The target is the general stress protein from the Parcubacteria group.

Target sequence: MSLFKKTTHLSEILEKSENNTVTIFKYSDDCNTSSKLADDIENKIRERKINPVIYMVTVQTEPVLSKKIEEWFQIKHETPQIIQIQNGKVIYTAHHKEIYVEKFLI

Starting nanobody, numbered sequentially like the target: QVQLQESGGGLVQPGGSLRLSCAASGFTSDIIAYRWYRQAPGEEREFVAFIFTSGGTTNYADSVKGRFTISRDNGKNTLYLQMNSLKPEDTAVYFCVALIRYSDDSWGQGTQVTVSS

Co-folded model of the target and the binder:
């Protein structure tokens, strides 16, 4: 089973956030920093033996969902980008060099 | 399909109150949440308030906390926004939005709120 969930529906992400802390990971196939961040996240999950809820949204394959996330949360699109949600509310966001895995994988 | 109809907008003096309503019709069983947005002329849409249908968990924009209350009429598929202590900067068209499981959002047509002395 993949460590990252996929969906085409923002409603699934928001509904999941009712009972979970949910992480949106905006990813680009053309971006080495996105790939490196994915590796860092996977390594931290295995090291700490945690099971976070993470949705990977790939700009190339899910462009509609990526745009809906930007519009819904009013957070400018970036890749790599982390948007963390609890009960429908953003509790953490970061992009590029501001992303520290230890800050959202607890 | 879900259809939304807002009502309750109008002209009010600063410090006054209004209650907006949003009636949902059609296949409403898949609505998981409602949201109020507002938009003033020449401005981007601004989030106002959000409520989940399951447990009624709410959240609000900082600009309206303590003044606005989002709520639902259980069983009537009606969403409300109680707006107290209104200010001129609250002047906008207010939209209700339904977040629908496995579908695009449904939007109402908007209702005008004008706060002016």
């Amino acid at each position: 089973m993949s460590l990252f969930k996929k969906t085409t529906h923002l409603s699934e992400i928001l509904e999941k956030s009712e009972n979970n802390t949910v992480t949106i990971f905006k990813y680009s196939d053309d971006c080495n920093t996105s790939s490196k961040l994915a590796d860092d996240i996977e390594n931290k999950i295995r090291e700490r033996k945690i099971n976070p809820v993470i949705y990977m949204v790939t700009v190339q394959t899910e462009p509609v969902l990526s745009k809906k996330i930007e519009e819904w949360f009013q957070i400018k699109h970036e890749t790599p980008q982390i948007i963390q949600i609890q009960n429908g509310k953003v509790i953490y966001t970061a992009h590029h060099k501001e992303i520290y895995v230890e800050k959202f994988l607890i | 399909q879900v259809q939304l109809q807002e009502s309750g907008g109008g002209l009010v003096q600063p410090g006054g109150s209004l209650r907006l309503s949003c009636a949902a019709s059609g296949f409403t069983s898949d609505i998981i949440a409602y949201r109020w947005y507002r938009q003033a002329p020449g401005e981007e849409r601004e989030f106002v308030a959000f409520i989940f249908t399951s447990g009624g968990t709410t959240n609000y924009a900082d600009s309206v906390k303590g003044r606005f209350t989002i709520s639902r009429d259980n069983g009537k598929n009606t969403l409300y926004l109680q707006m107290n202590s209104l200010k001129p900067e609250d002047t906008a068209v207010y939209f209700c939005v339904a977040l629908i499981r496995y579908s695009d959002d449904s939007w109402g047509q908007g209702t005008q709120v004008t706060v002016s002395s």

All structures and binding changes here are computed from modelled interfaces, not measured.

## Candidate 1: N59S/Y102R

Binder N59, in CDR2, hydrogen-bonds to the backbone of target N87 and rests against K89. Y102, in CDR3, lies against target H9 and bonds through its backbone to S11. Introducing N59S/Y102R leaves predicted affinity about the same, so the starting design remains the template. S59 only grazes K89, and R102 keeps just the backbone bond, suggesting that neither original side chain is essential.

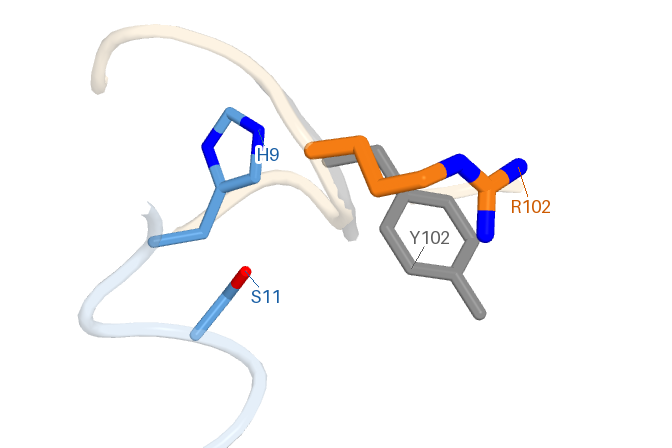
Y102R near target H9 and S11, with the old side chain gray, the new one orange and target residues blue. Only one of the repeated predictions is pictured each time, with dashes for its possible hydrogen bonds; only those that persist from model to model count as bonds in the text.

## Candidate 2: R35Y/D104Y

Binder R35, in CDR1, lies against target W72 and hydrogen-bonds to its backbone, while D104 in CDR3 brushes target K68. With R35Y/D104Y introduced, predicted affinity falls. Y35 still meets W72 without the bond, and Y104 skims H9. Binder F50 gains contact with target G88, but framework R45 loses its backbone bond to target Q74. The bulky rings may fit poorly, though either could be responsible.

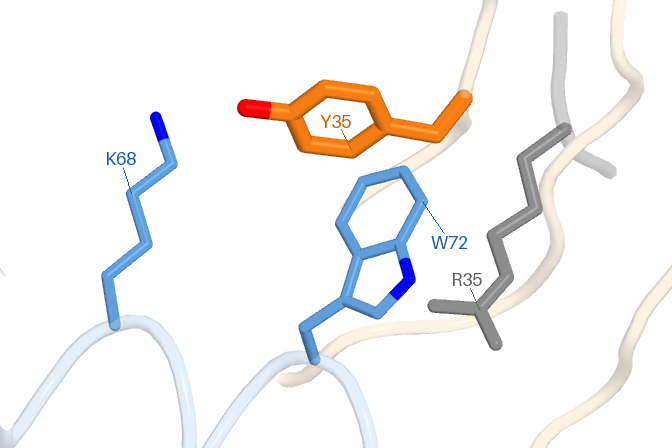
R35Y beside target K68 and W72.

## Candidate 3: R101F/D104N

Binder R101, in CDR3, forms a salt bridge with target E15, and D104 is marginal to the interface. The binder with R101F/D104N is predicted to underperform the template by a wide margin. No reliable binding pose emerges. Phenylalanine cannot pair with a carboxylate, making the lost bridge a plausible cause, although D104N may contribute.

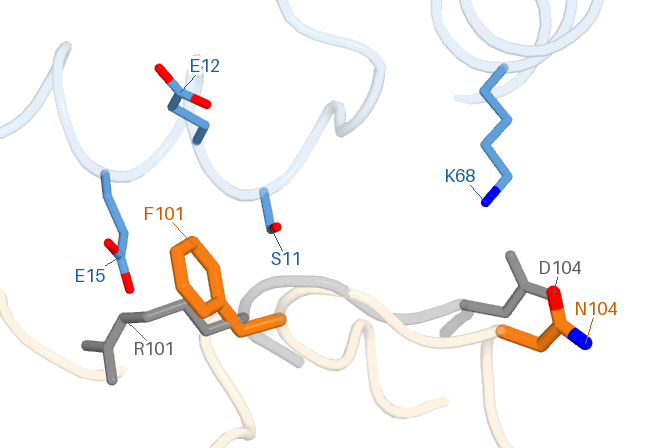
R101F/D104N with target S11, E12, E15 and K68.

## Candidate 4: G55S/Y102G

Binder G55, in CDR2, hardly reaches target E18, while Y102 contacts target H9 and S11. According to the model, G55S/Y102G increases binding, and this candidate becomes the template. The S55 hydroxyl hydrogen-bonds to E18, and G102 keeps the backbone bond to S11. The added bond may help, as may glycine's freedom to let the loop settle.

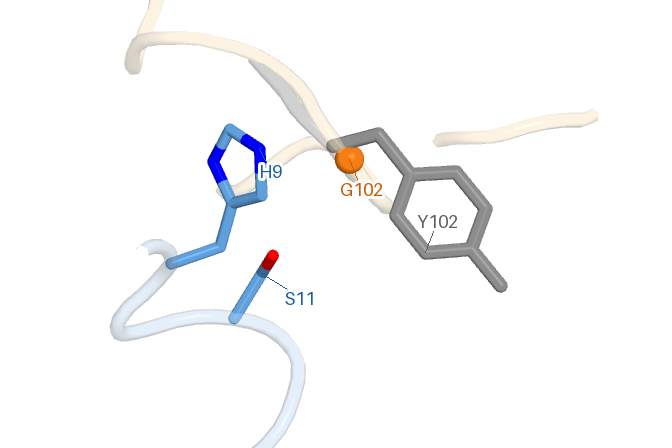
Y102G beside target H9 and S11.

## Candidate 5: A33V/S103D

Binder A33, in CDR1, has no consistent target contact, and S103 in CDR3 only skims target H9 and S11. A33V/S103D boosts predicted affinity, and both replacements are carried forward.

V33 reaches target W72. D103 nestles against target H9, L10 and K68, hydrogen-bonding to the backbone of L10 and S11 and to the S11 side chain. L10 and S11 lie at the start of a helix, where exposed backbone amides suit a short carboxylate. These gains apparently outweigh the losses: binder F50 trades target W72 for G88, L99 leaves target L14, and I100 loses its backbone bond to target S11.

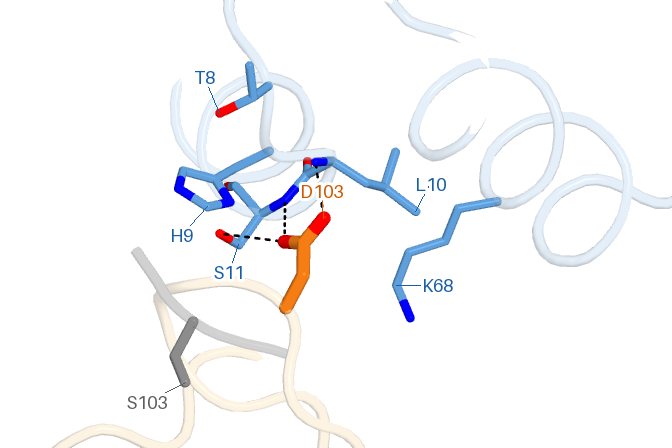
S103D among target T8, H9, L10, S11 and K68.

## Candidate 6: F52H/L99K

Binder F52, in CDR2, sits against target L14, E18, N87 and G88. L99, in CDR3, contacts target S11 and W72. Introducing F52H/L99K sharply lowers predicted affinity. The model cannot place the complex with confidence. Both replacements put polar groups where hydrophobic side chains met the target, and shielding those groups from water is probably costly.

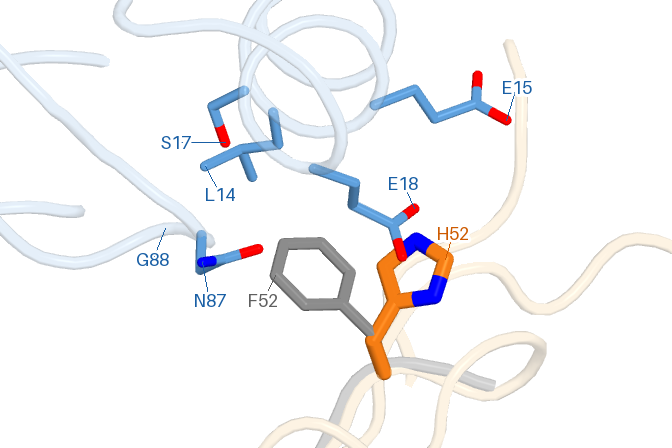
F52H, laid onto the template's pose, with target L14, E15, S17, E18, N87 and G88.

## Candidate 7: R35M/F52N

Binder R35 engages target W72, and F52 spans target L14, E18, N87 and G88. With R35M/F52N introduced, predicted affinity falls steeply. Again there is no trustworthy pose. A polar residue at 52 is common to this candidate and the previous one, suggesting that the site needs a nonpolar side chain, though neither isolates it.

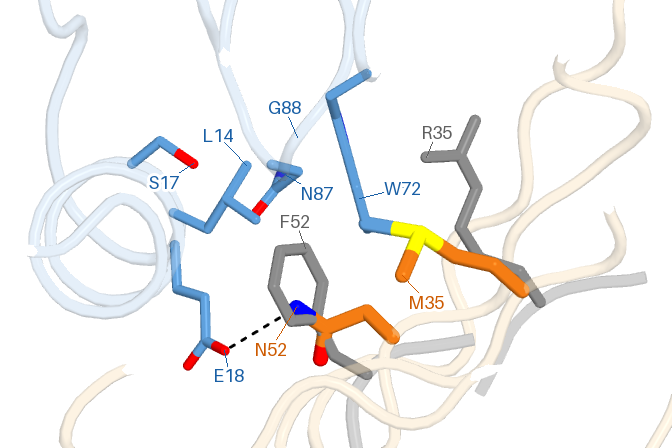
F52N/R35M with target L14, S17, E18, W72, N87 and G88.

## Candidate 8: I32K/F50N

Binder I32, in CDR1, rests against target S11 and E15, and F50 in CDR2 against target G88. The binder with I32K/F50N is predicted to underperform the template.

K32 only brushes E15 despite their opposite charges. N50 bonds to the target's N87 backbone, R35 to its G88 backbone, and Y37 engages its W72 and Q74. However, binder S54, R101 and G102 lose their bonds to target E18, E15 and H9, respectively. The binder seems to shift away from that helix, at a net cost.

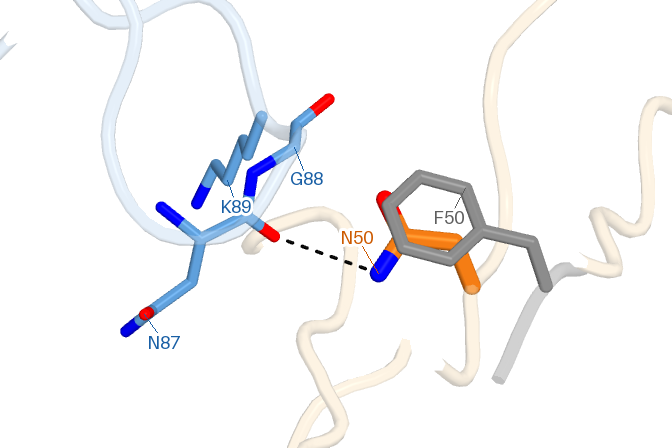
F50N beside target N87, G88 and K89.

## Candidate 9: L99M/D103E

Binder L99 contacts target S11 and W72, while D103 holds the start of the helix at target L10 and S11. According to the model, L99M/D103E leaves binding essentially unaffected, and the template stays. M99 extends its contacts to target L10 and L14, but the longer E103 loses aspartate's hydrogen bonds. Binder S54, G102 and D105 also lose polar contacts. Broader hydrophobic contact may offset these losses.

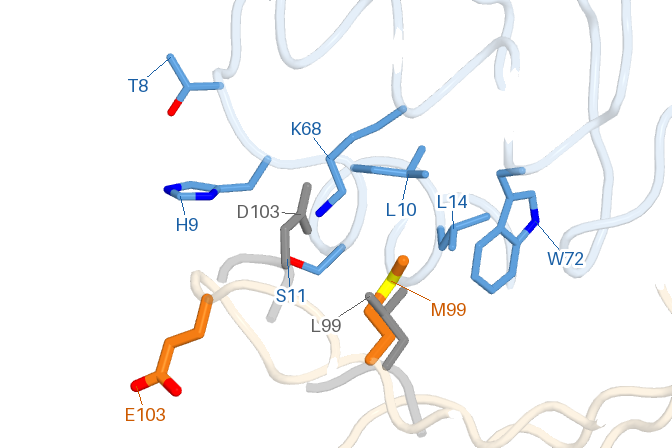
L99M/D103E with target T8, H9, L10, S11, L14, K68 and W72.

## Candidate 10: S54A/R101N

Binder S54, in CDR2, hydrogen-bonds to target E18, and R101 pairs with target E15. S54A/R101N compromises predicted affinity. A54 has no lasting contact, and the short, neutral N101 only grazes target S11 and E15. Together with candidate 3, this points toward the salt bridge, although S54A could share the cost.

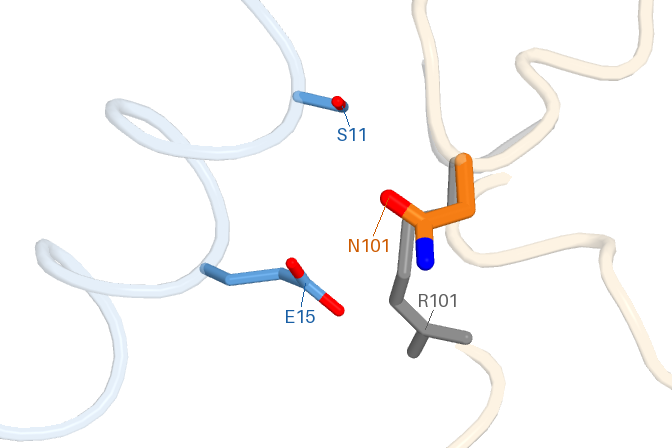
R101N beside target S11 and E15.

## Candidate 11: I100A/D105E

In CDR3, binder I100 skims target S11, and D105 forms a salt bridge with target K68. Introducing I100A/D105E raises predicted affinity, making this the template.

A100 and E105 touch the target only lightly, at S11 and W72 respectively. Binder D103 takes over the K68 bridge and R101 lies closer against target E15, while S54 and G102 lose their bonds to target E18 and H9. The benefit may be indirect, through a better-seated CDR3.

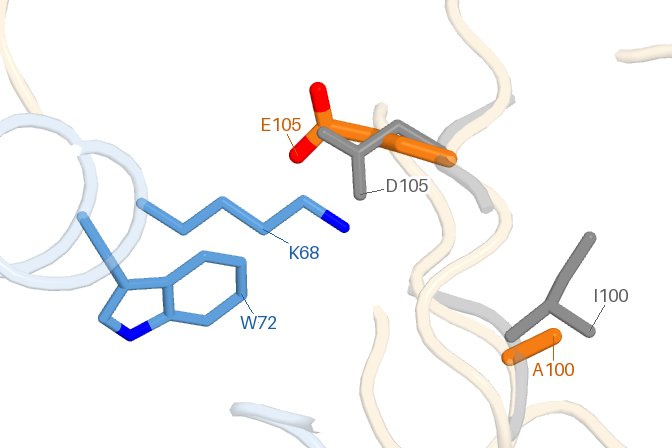
D105E/I100A with target K68 and W72.

## Candidate 12: F52L/S54R

Binder F52 covers target L14, E18, N87 and G88, while S54 now only brushes E18. With F52L/S54R introduced, predicted affinity holds steady, so neither is adopted.

L52 keeps E18 and N87, and R54 skims target E18 and N19 without a salt bridge. Binder S55 loses its E18 bond, and the bridge to target K68 passes from D103 to E105. Binder I32 and F50 reach target L14 and K89, perhaps compensating for the smaller leucine.

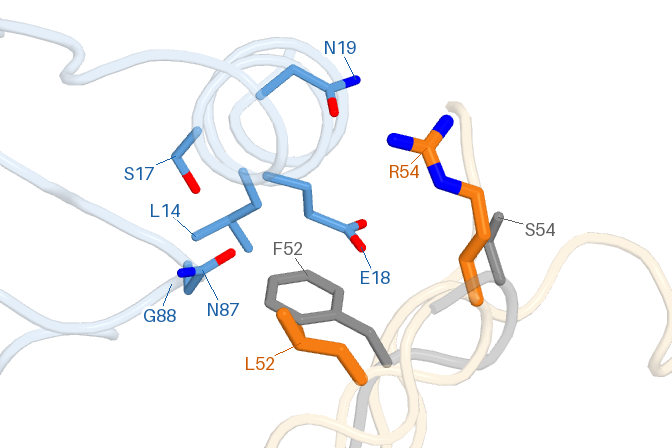
F52L/S54R with target L14, S17, E18, N19, N87 and G88.

## Candidate 13: I32V/F52L

Binder I32 contacts target S11 and E15, and F52 lies between target L14 and G88. The binder with I32V/F52L is predicted to roughly match the template, which is retained. V32 keeps only E15, and L52 keeps target E18 and N87. Binder S55 gains a backbone bond to E18, and E105 again takes over target K68. Both sites seem to tolerate smaller hydrophobic residues.

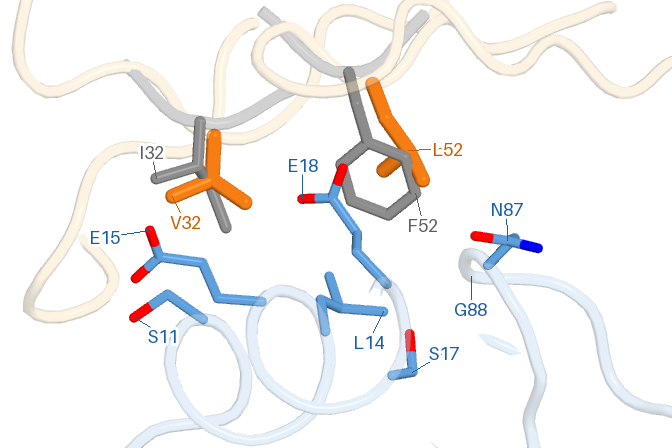
F52L/I32V with target S11, L14, E15, S17, E18, N87 and G88.

## Candidate 14: I32V/S54R

Binder I32 rests against target S11 and E15, with S54 at the fringe of E18. According to the model, I32V/S54R leaves binding about unchanged, and the template stays. V32 gives up S11, and R54 merely grazes E15 and E18. A nearby positive charge apparently adds little unless it forms a stable pair.

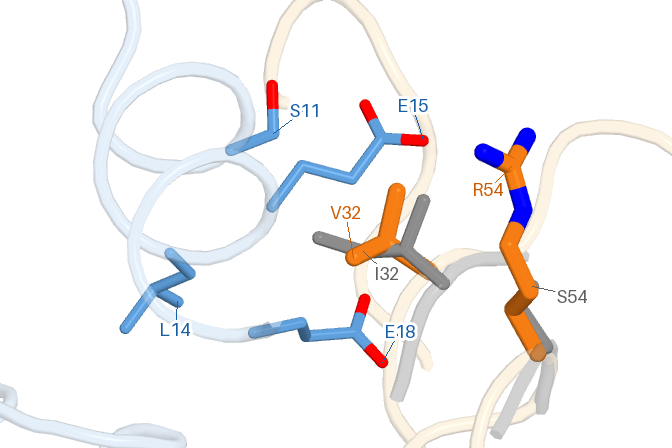
I32V/S54R with target S11, L14, E15 and E18.

## Candidate 15: F52L/N59Y

Binder F52 contacts target L14, E18, N87 and G88, while N59 now rests only against target K89. F52L/N59Y spares predicted affinity without displacing the template. L52 again holds E18 and N87, and Y59 keeps K89. Binder I32 gains target L14, T57 leaves N87, and target K68 switches to E105. Having accepted both serine and tyrosine, position 59 looks permissive.

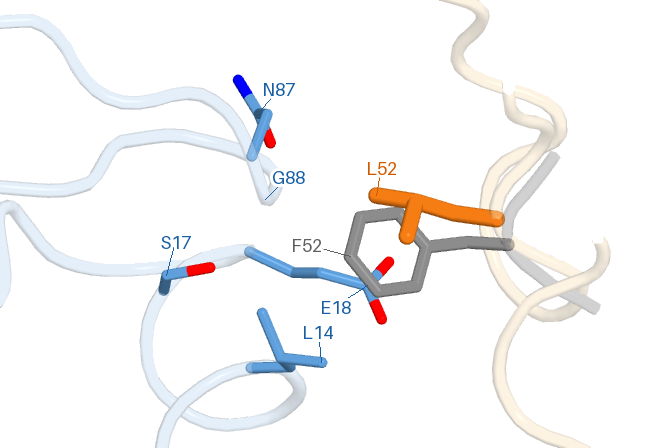
F52L with target L14, S17, E18, N87 and G88.

## Candidate 16: R35T/F52L

Binder R35 now lies against target W72 without its earlier hydrogen bond, and F52 occupies its site by target L14. Introducing R35T/F52L keeps predicted affinity about level, leaving the template in place.

T35 only skims W72, and L52 keeps target E18 and N87. Binder F50 replaces L99 against W72, and S55 and T58 gain backbone bonds to target E18 and K89. Binder R45 loses its bond to target Q74, and D103 draws away from target K68. These exchanges may balance out, and arginine at 35 appears dispensable in this template.

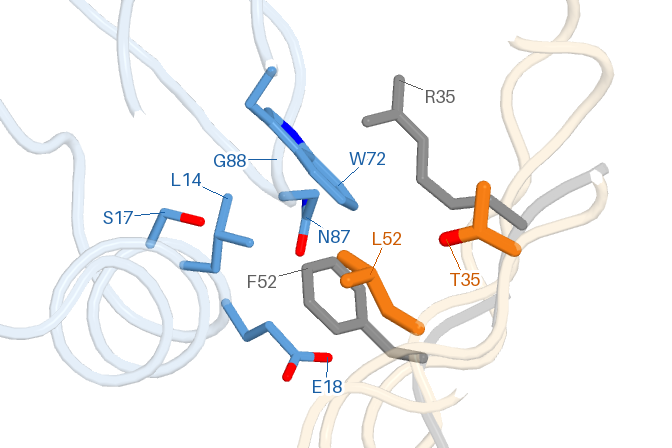
F52L/R35T with target L14, S17, E18, W72, N87 and G88.

## What the predictions favor

The best design is candidate 11, which carries A33V/G55S/I100A/Y102G/S103D/D105E. It has a confidently modelled interface and is predicted to bind far better than the starting nanobody.

Final sequence: QVQLQESGGGLVQPGGSLRLSCAASGFTSDIIVYRWYRQAPGEEREFVAFIFTSSGTTNYADSVKGRFTISRDNGKNTLYLQMNSLKPEDTAVYFCVALARGDDESWGQGTQVTVSS

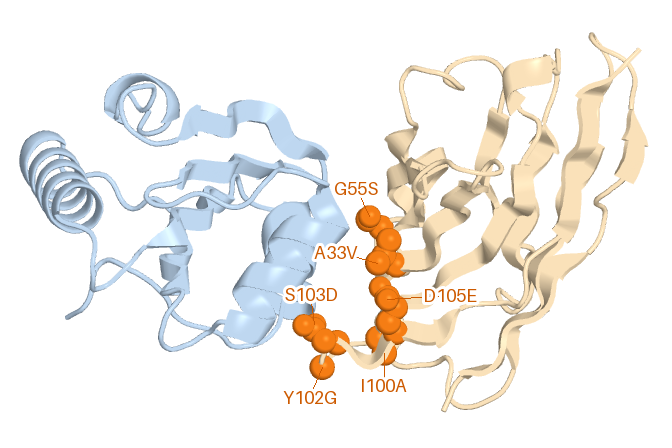
The final complex, with the target pale blue, the binder pale orange and side chains that differ from the start as orange spheres.

Because replacements came in pairs, individual preferences are inferences. Along the target's L10 to E18 helix, the predictions favor aspartate at binder 103 to cap the helix and pair with K68, arginine at 101 for E15, and serine at 55 for E18. Glutamate at 103 is tolerated alongside M99, but loses the capping bonds.

Hydrophobic side chains suit the rest of the core: valine at binder 33 and leucine or methionine at 99 against target W72, isoleucine or valine at 32 by E15, and phenylalanine at 50 and phenylalanine or leucine at 52 toward the N87 and G88 loop. Binder 100 and 102 can be small, while 54 and 59 offer latitude.

The predictions argue most strongly against polar residues at binder 52 and against giving up R101. Lysine at 32 or 99, asparagine at 50, tyrosine or methionine at 35, and replacements of D104 appear only in candidates predicted to bind worse, so they also warrant caution.